Designing a small helical binder for an FMN reductase-like protein

The target is an NADPH-dependent FMN reductase-like domain-containing protein from Bacillota, possibly just one domain of it: MGILVVSGDPTGKGKVNELLSLIAEHTSDGVDFISLKDYDIGYCRGCFGCVDDNQCVVQDDWTQIGDKVKEADTLVLGIPTYYGAAFGINALMHSFLERWFSLRHKGIKLNLKKVILVIVSGGEHEDKAASYLQTFFQMYHGIDEKNIEVISARGSIPCLVCGEGETCPVSFVIQMMGEGVKITEDMIPTIKDQPEIIERSKNICRGAL

Our starting minibinder has 79 residues: GLADRLQRRIYDKNAEIAHFSKVMRSYKRQTREAQDAGDSPGEVGMIQNQHQRAKNHRAVSRRQRAGVQRAYARAKAAQ

Structure prediction before any mutation:
């Protein structure tokens, strides 16, 4: 019985993975760490080939990862967001969660007792992603709300890191700071600047009394 | 629950305030560098205006945090 960590970080080097690593380093339990960017998991085809045996018939990496989901008692999801509240979670995480359809039929009971949602966004939009993910786990997979934890952290807006934020006609940095703005690396938000999130991440999977 | 959501909002405002404080330090440094380089008063003044804008954003964030902190206190008292 262990912790399954699933990262939606498309780069493997972002703030999502930073927080997930912090959680994984501060647990006494075994950790299985899956970075979705390294796996071939397509979207659900809606074919219903999984109804009789809870096994998706689409041959890709879901087979291996779905088996890990069935065995886990604690799941940690690392969730980058795109376009704030408009999209919520990114496509990598969305495709992974769609495949959970195969685990729904006939009231199959997962071993899952606790879910931790680690959400990184450029603003106050994480509540929408948290809410619909809580609905996903509660309504469709039977995880009580008290067993779903949310860690939300501030990430960077894209205009600070894309290389064009000083001149772009749609730059949020120019909108906030004015024409002629100079963007430097020390203006980029860091996890280091969010000590409450660091503390929570260190303690959220500390399993022993 | 409501208290948990409000606490996350307080933490987000703490992060936002810290971020604008970093941005303000960056523009203060840039002002000194521009002055030392002999840049025109107009160029220096532009950077000083950006510093003031960051300061104004931080003040807004601080007021917003105070409001969320009051809502959090009410939610905790009702438990």
């Amino acid at each position: 019985m262990g912790i399954l960590v699933v990262s939606g970080d498309p780069t493997g080097k972002g703030k999502v993975n930073e927080l997930l690593s912090l959680i994984a380093e501060h647990t006494s339990d075994g950790v299985d760490f899956i970075s979705l960017k390294d796996y071939d998991i397509g979207y659900c085809r809606g074919c219903f080939g999984c109804v009789d045996d809870n096994q998706c018939v689409v041959q890709d990496d879901w087979t291996q990862i779905g088996d890990k989901v069935k065995e886990a008692d604690t799941l940690v999801l690392g969730i980058p967001t795109y376009y704030g509240a408009a999209f919520g979670i990114n496509a990598l995480m969305h495709s992974f969660l769609e495949r959970w359809f195969s685990l729904r039929h006939k009231g199959i009971k997962l071993n899952l007792k606790k879910v931790i949602l680690v959400i990184v966004s450029g603003g106050e939009h994480e509540d929408k992603a948290a809410s619909y993910l809580q609905t996903f786990f509660q309504m469709y997979h039977g995880i009580d709300e008290k067993n779903i934890e949310v860690i939300s952290a501030r990430g960077s807006i894209p205009c600070l890191v894309c290389g064009e934020g000083e001149t772009c006609p749609v730059s949020f940095v120019i909108q906030m700071m004015g024409e002629g703005v100079k963007i430097t690396e020390d203006m980029i938000p860091t996890i280091k600047d969010q000590p409450e999130i660091i503390e929570r991440s260190k303690n959220i999977c500390r399993g022993a009394l | 629950g409501l208290a948990d959501r409000l606490q996350r909002r307080i933490y987000d405002k703490n992060a936002e305030i810290a971020h604008f404080s970093k941005v303000m330090r960056s523009y203060k440094r840039q002002t000194r560098e521009a002055q030392d380089a002999g840049d025109s008063p107009g160029e220096v003044g532009m950077i000083q205006n950006q510093h003031q804008r960051a300061k104004n954003h931080r003040a807004v964030s601080r007021r917003q945090r105070a409001g969320v902190q009051r809502a959090y206190a009410r939610a905790k008292a009702a438990q």

The target site includes charged residues (Glu126, Asp127, Arg154, Asp193, Glu196) and nonpolar ones (Met176, Met177, Val181, Met187, Pro189). Two binder helices face it. Throughout, residues numbered above 100 are the target's and the rest are the binder's. All structures and binding effects here are inferred by computation, not observed. Each candidate is made from, and compared with, the best design so far, the incumbent.

1. His19 hydrogen-bonds to the Met187 backbone and rests against Pro189. What does H19D do to binding? Prediction: It weakens binding greatly, and no reliable pose emerges. A carboxylate is probably costly to bury beside these nonpolar residues.

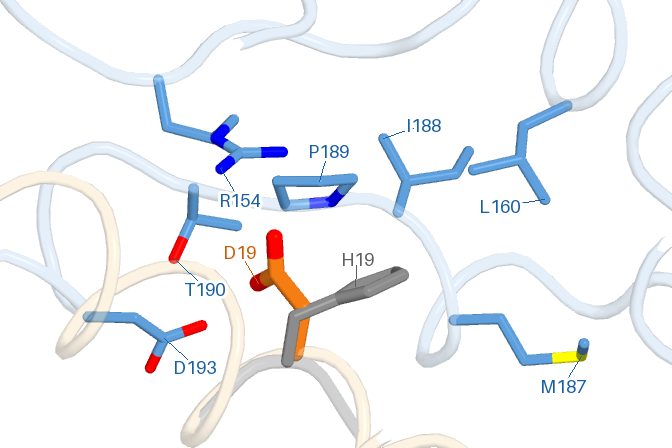
H19D overlaid on the incumbent's pose near Met187 and Pro189, with the old side chain gray, the new one orange and target residues blue. Throughout, dashed lines are the polar contacts of just the one model drawn; the text follows the consensus of the predictions, so the two can differ.

2. Tyr11 lies against Glu196 and Ile197, Ala15 touches Gln194, and Ser26 hydrogen-bonds to Thr184. Any binding benefit from Y11E/A15M/S26Y? Prediction: None, the set is a serious liability. The binder cannot be placed with confidence. Glu11 might repel Glu196, or the larger side chains might crowd the interface.

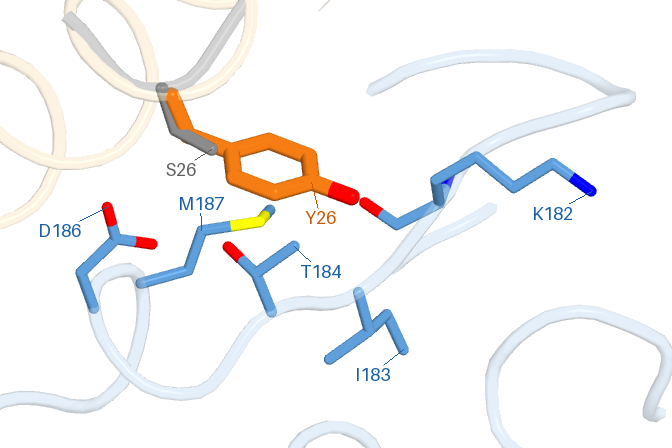
S26Y overlaid on the incumbent's pose near Thr184 and Met187.

3. Arg9 forms a salt bridge with Asp127, while Ala18 grazes Asp193 and Gln30 grazes Lys182 and Thr184. Tighter or looser binding after R9E/A18V/Q30E? Prediction: Far looser, with no dependable pose. Reversing the charge opposite Asp127 is a plausible cause, though it is not tested alone.

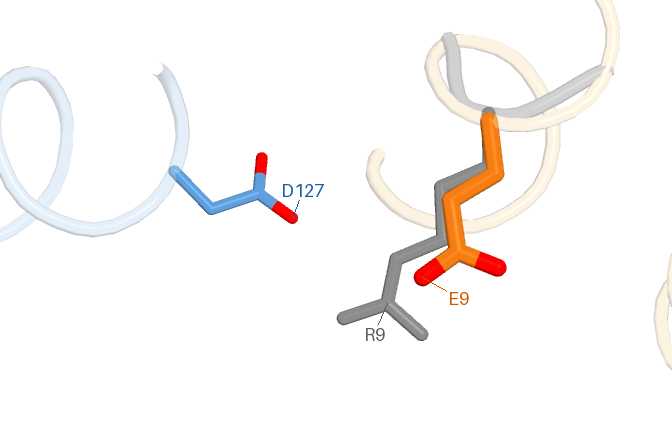
R9E overlaid on the incumbent's pose near Asp127.

4. Tyr11 contacts Glu196 and Ile197, and Asn14 hydrogen-bonds to Glu196. On the second helix, Gln50 bonds to the Glu179 backbone and touches Val181. What does Y11N/N14R/Q50I do to binding? Prediction: It weakens binding sharply and leaves the pose uncertain. Giving up an aromatic ring and two hydrogen-bonding amides together may cost too much.

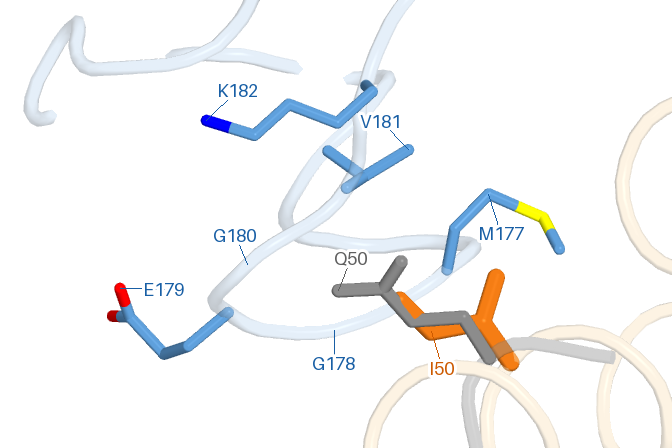
Q50I with Glu179 and Val181.

5. Return to His19, which meets the Met187 backbone and Pro189. Any benefit from H19V? Prediction: Yes, binding improves, and this becomes the incumbent. Val19 gives up the hydrogen bond and nestles against Met187 and Pro189. Elsewhere, Arg53 gains a bond to the Met177 backbone, while Ser26, Arg29 and Gln50 lose polar contacts. Given the aspartate result, position 19 seems to prefer nonpolar packing.

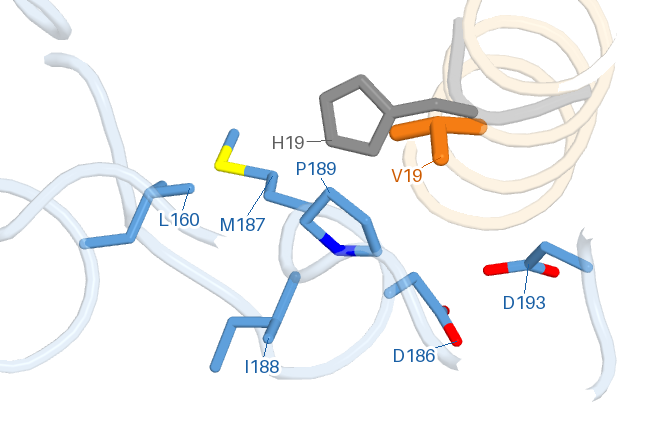
H19V with Leu160, Met187 and Pro189.

6. Gln50 now touches only Val181. Tighter or looser after Q50N? Prediction: Neither, really, so the incumbent stays. Asn50 still reaches Val181, and Arg53 adds contact with Gly178. The shorter amide apparently does the same job.

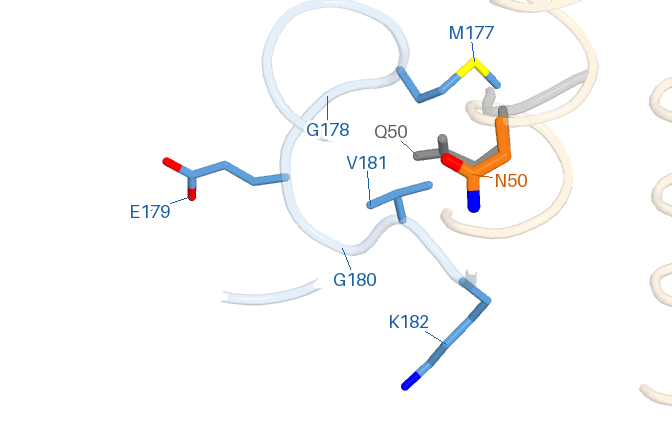
Q50N with Gly178, Glu179 and Val181.

7. Asp12 pairs with Arg154 but sits near the like charge of Glu126. Lys22 leans on Asp186 and forms a salt bridge with Asp193. What does D12E/K22M do to binding? Prediction: It weakens binding severely, with no trustworthy pose. A longer acid could worsen repulsion from Glu126, and methionine cannot form the salt bridge, but the two effects are not separated.

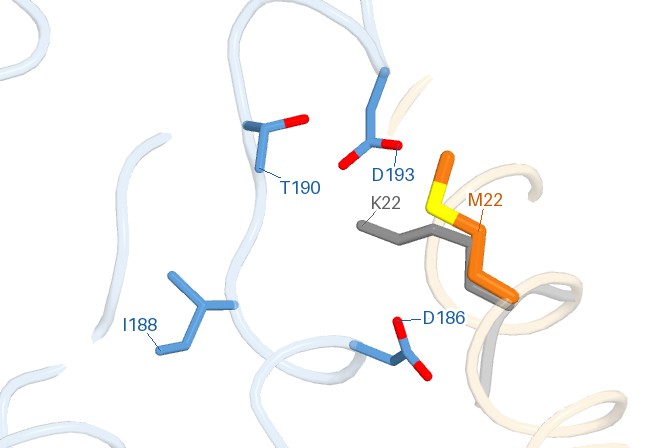
K22M overlaid on the incumbent's pose near Asp186 and Asp193.

8. Tyr27 hydrogen-bonds to the Lys182 backbone and presses on Met187. Does Y27F bring any benefit? Prediction: Yes, binding strengthens, and Y27F joins H19V in the incumbent. Phe27 contacts Met177, Val181 and Met187, and Phe20 also reaches Met177. Removing the hydroxyl probably lets the ring settle into this hydrophobic patch, outweighing the lost bond.

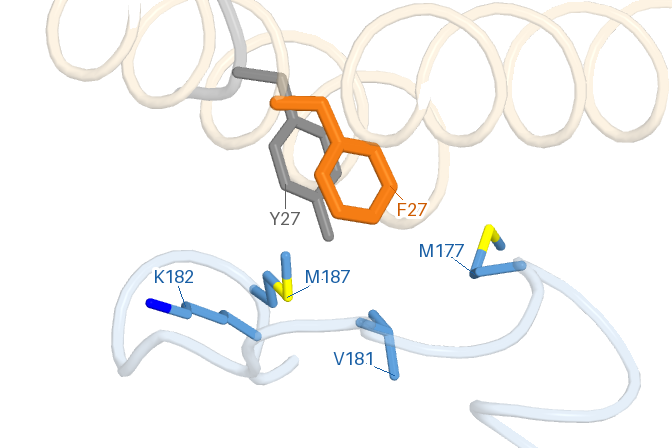
Y27F with Met177, Val181, Lys182 and Met187.

9. In this incumbent, Gln50 both touches Val181 and bonds to the Glu179 backbone. Is binding tighter or looser after Q50N here? Prediction: About the same, and Gln50 stays. Asn50 keeps both contacts and adds a bond to the Met177 backbone. An extra hydrogen bond need not help, perhaps because it merely replaces one to water.

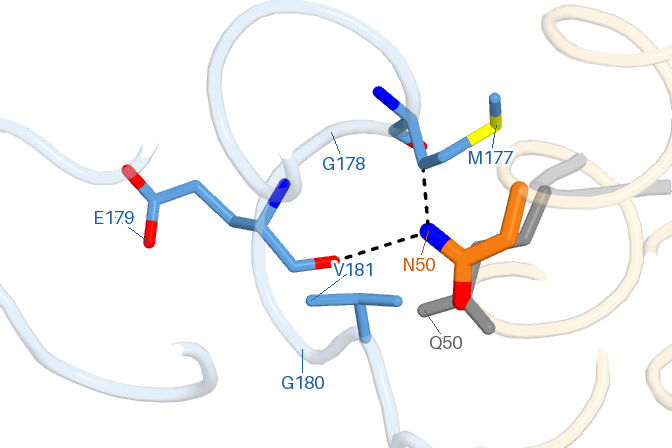
Q50N with Met177, Glu179 and Val181.

10. Asp12 still pairs with Arg154 close to Glu126, and Val23 rests on Met177 and Met187. Any benefit from D12S/V23A? Prediction: Yes, binding improves, and both replacements carry forward. Ser12 hydrogen-bonds to Glu126 and Arg154, while Ala23 hardly reaches the methionines and Lys22 gains contact with Met187. Relief of charge repulsion is a likely explanation, although neither replacement is tested alone.

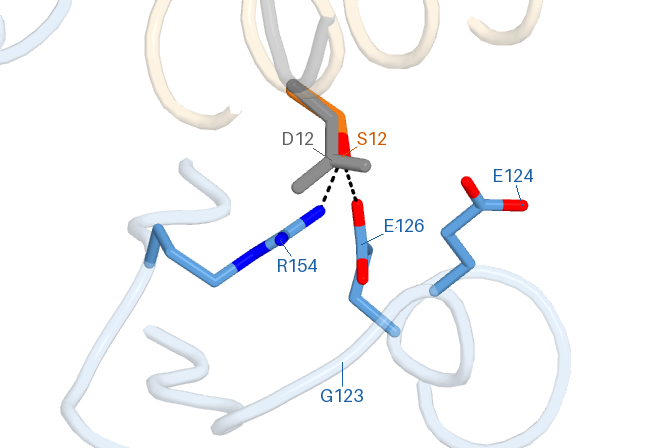
D12S with Glu124, Glu126 and Arg154.

11. Lys22 now touches Met187, bonds to the Ile188 backbone and pairs with Asp193. What does K22L do? Prediction: Nothing notable. Binding holds steady, and the incumbent remains. Leu22 lies against Met187 and Pro189, so nonpolar contact may offset the lost polar bonds. Losing this salt bridge therefore seems insufficient to explain candidate 7.

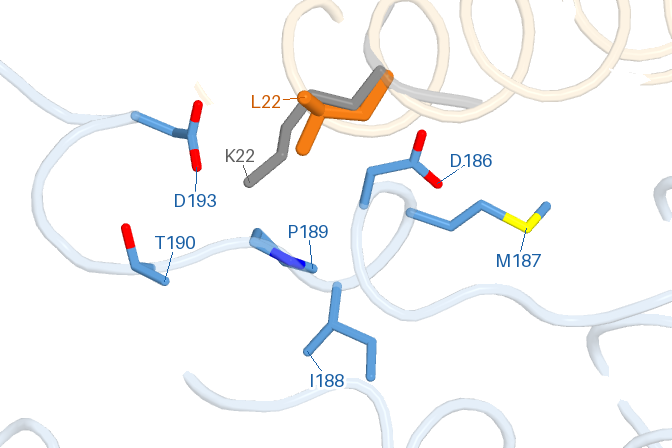
K22L with Met187, Pro189 and Asp193.

12. Ser12 bonds to Glu126 and Arg154, Glu16 forms a salt bridge with Arg154 near Glu124, and Phe27 sits among Met177, Val181 and Met187. Tighter or looser after S12F/E16G/F27W? Prediction: Much looser. Phe12 spreads across Glu124, Glu126, Arg154 and their neighbors, but Gly16 scarcely meets Arg154 and Trp27 loses Val181. Covering charges with a ring, removing a salt bridge and putting glycine in a helix could each contribute.

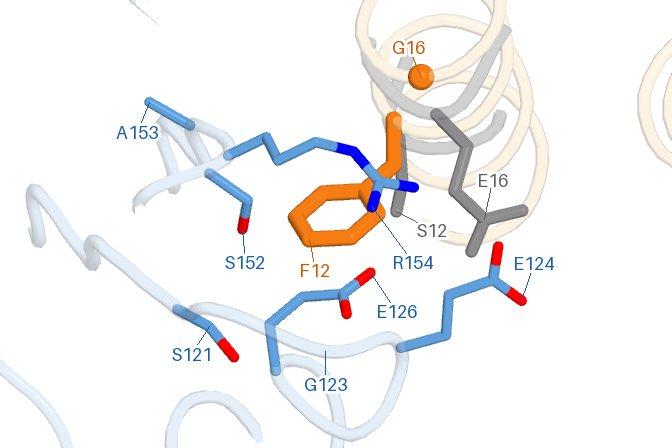
S12F/E16G with Glu124, Glu126 and Arg154.

13. Phe20 leans against Met177. What does F20D do to binding? Prediction: It weakens binding greatly. Asp20 makes no lasting target contact, and Ala54 also loses touch with Met177. A small, charged side chain is presumably a poor partner for methionine.

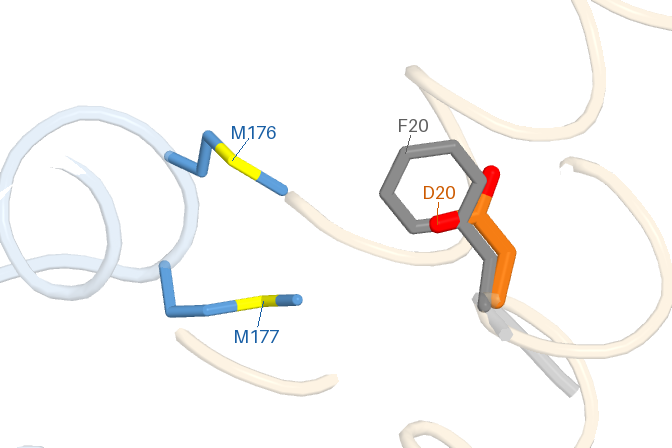
F20D with Met176 and Met177.

14. Arg5 only brushes Asp127 and Glu145, Glu16 pairs with Arg154, and Phe27 occupies its hydrophobic patch. Any benefit from R5M/E16Q/F27Y? Prediction: None, binding suffers badly. Met5 touches Asp127, Gln16 trades the salt bridge for a hydrogen bond to Glu124, and Tyr27 keeps the ring's partners. The lost bridge may matter, as may restoring the hydroxyl whose removal helped in candidate 8.

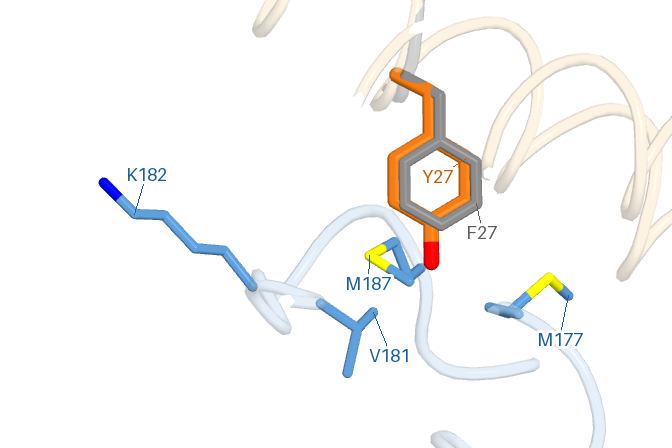
F27Y with Met177, Val181 and Met187.

15. Consider Phe20 on Met177 again, this time with a nonpolar replacement. Tighter or looser after F20I? Prediction: Far looser. Like aspartate, isoleucine finds no stable target contact. Hydrophobicity alone seems insufficient, and the position probably needs the ring's reach and shape.

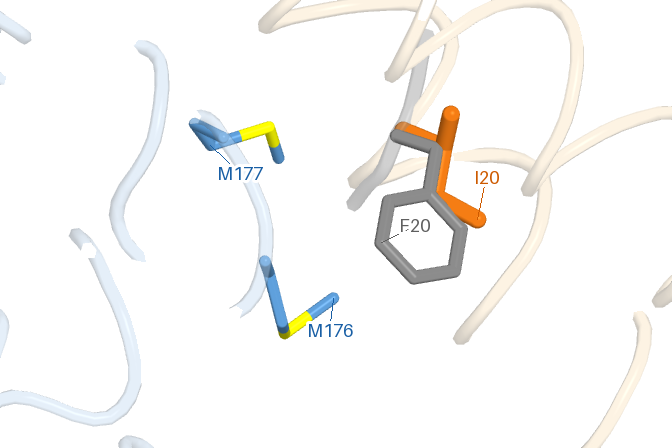
F20I with Met176 and Met177.

16. Val19 touches Pro189, Met46 touches Gly180, and Arg53 lies against Met177. What does V19F/M46R/R53N do to binding? Prediction: It strengthens binding, and all three replacements are kept. Phe19 reaches Leu160, Met176 and Met177 as well as Pro189. Asn53 stays against Met177 and bonds to its backbone, while Arg46 only skims Glu179 and Gly180. Fuller nonpolar packing and the added bond may both help, but their shares are unknown.

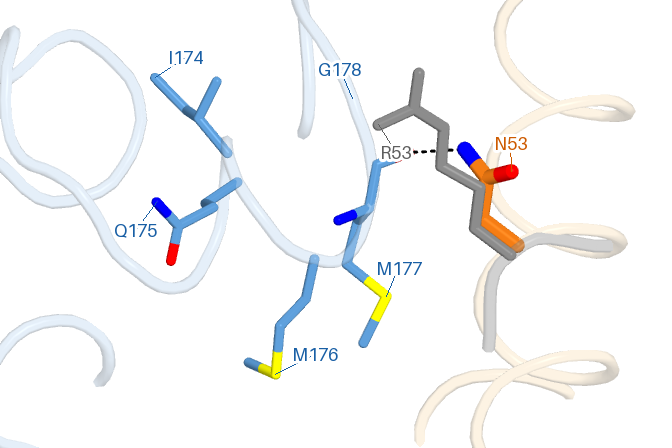
R53N with Met176, Met177 and Gly178.

Candidate 16 is the best overall. It carries D12S/H19F/V23A/Y27F/M46R/R53N relative to the start and is predicted to bind far better, with a confidently modelled interface.

Its sequence is: GLADRLQRRIYSKNAEIAFFSKAMRSFKRQTREAQDAGDSPGEVGRIQNQHQNAKNHRAVSRRQRAGVQRAYARAKAAQ

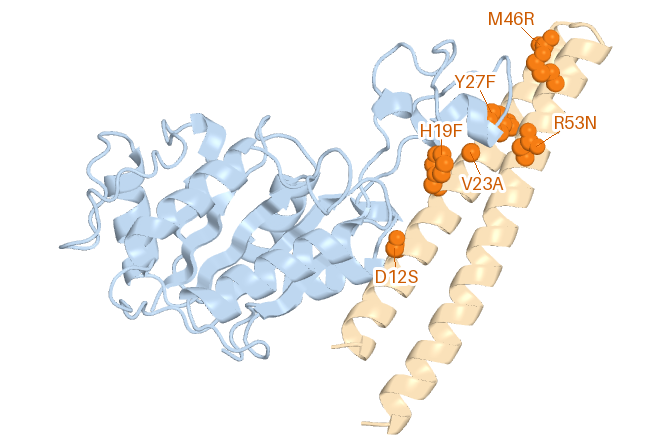
The final complex, with the target pale blue, the binder pale orange and side chains that differ from the start as orange spheres.

So what does this target want? The predictions favor phenylalanines at binder positions 19, 20 and 27, together covering the target's Leu160, Met176, Met177, Val181, Met187 and Pro189. Near Arg154, they favor a small, neutral hydrogen-bonding residue at 12 and retaining Glu16, though that evidence comes from combined replacements. Around this core, Arg8 pairs with Asp127, Tyr11 and Asn14 meet Glu196, and Gln50, Asn53 and His57 bond to the target backbone. Position 22 accepts lysine or leucine, and position 50 either amide.

The predictions argue against aspartate at 19 or 20, isoleucine at 20 and tyrosine at 27. More tentatively, they disfavor larger residues at 12, tryptophan at 27, and acids facing the target's Asp127 or Glu196.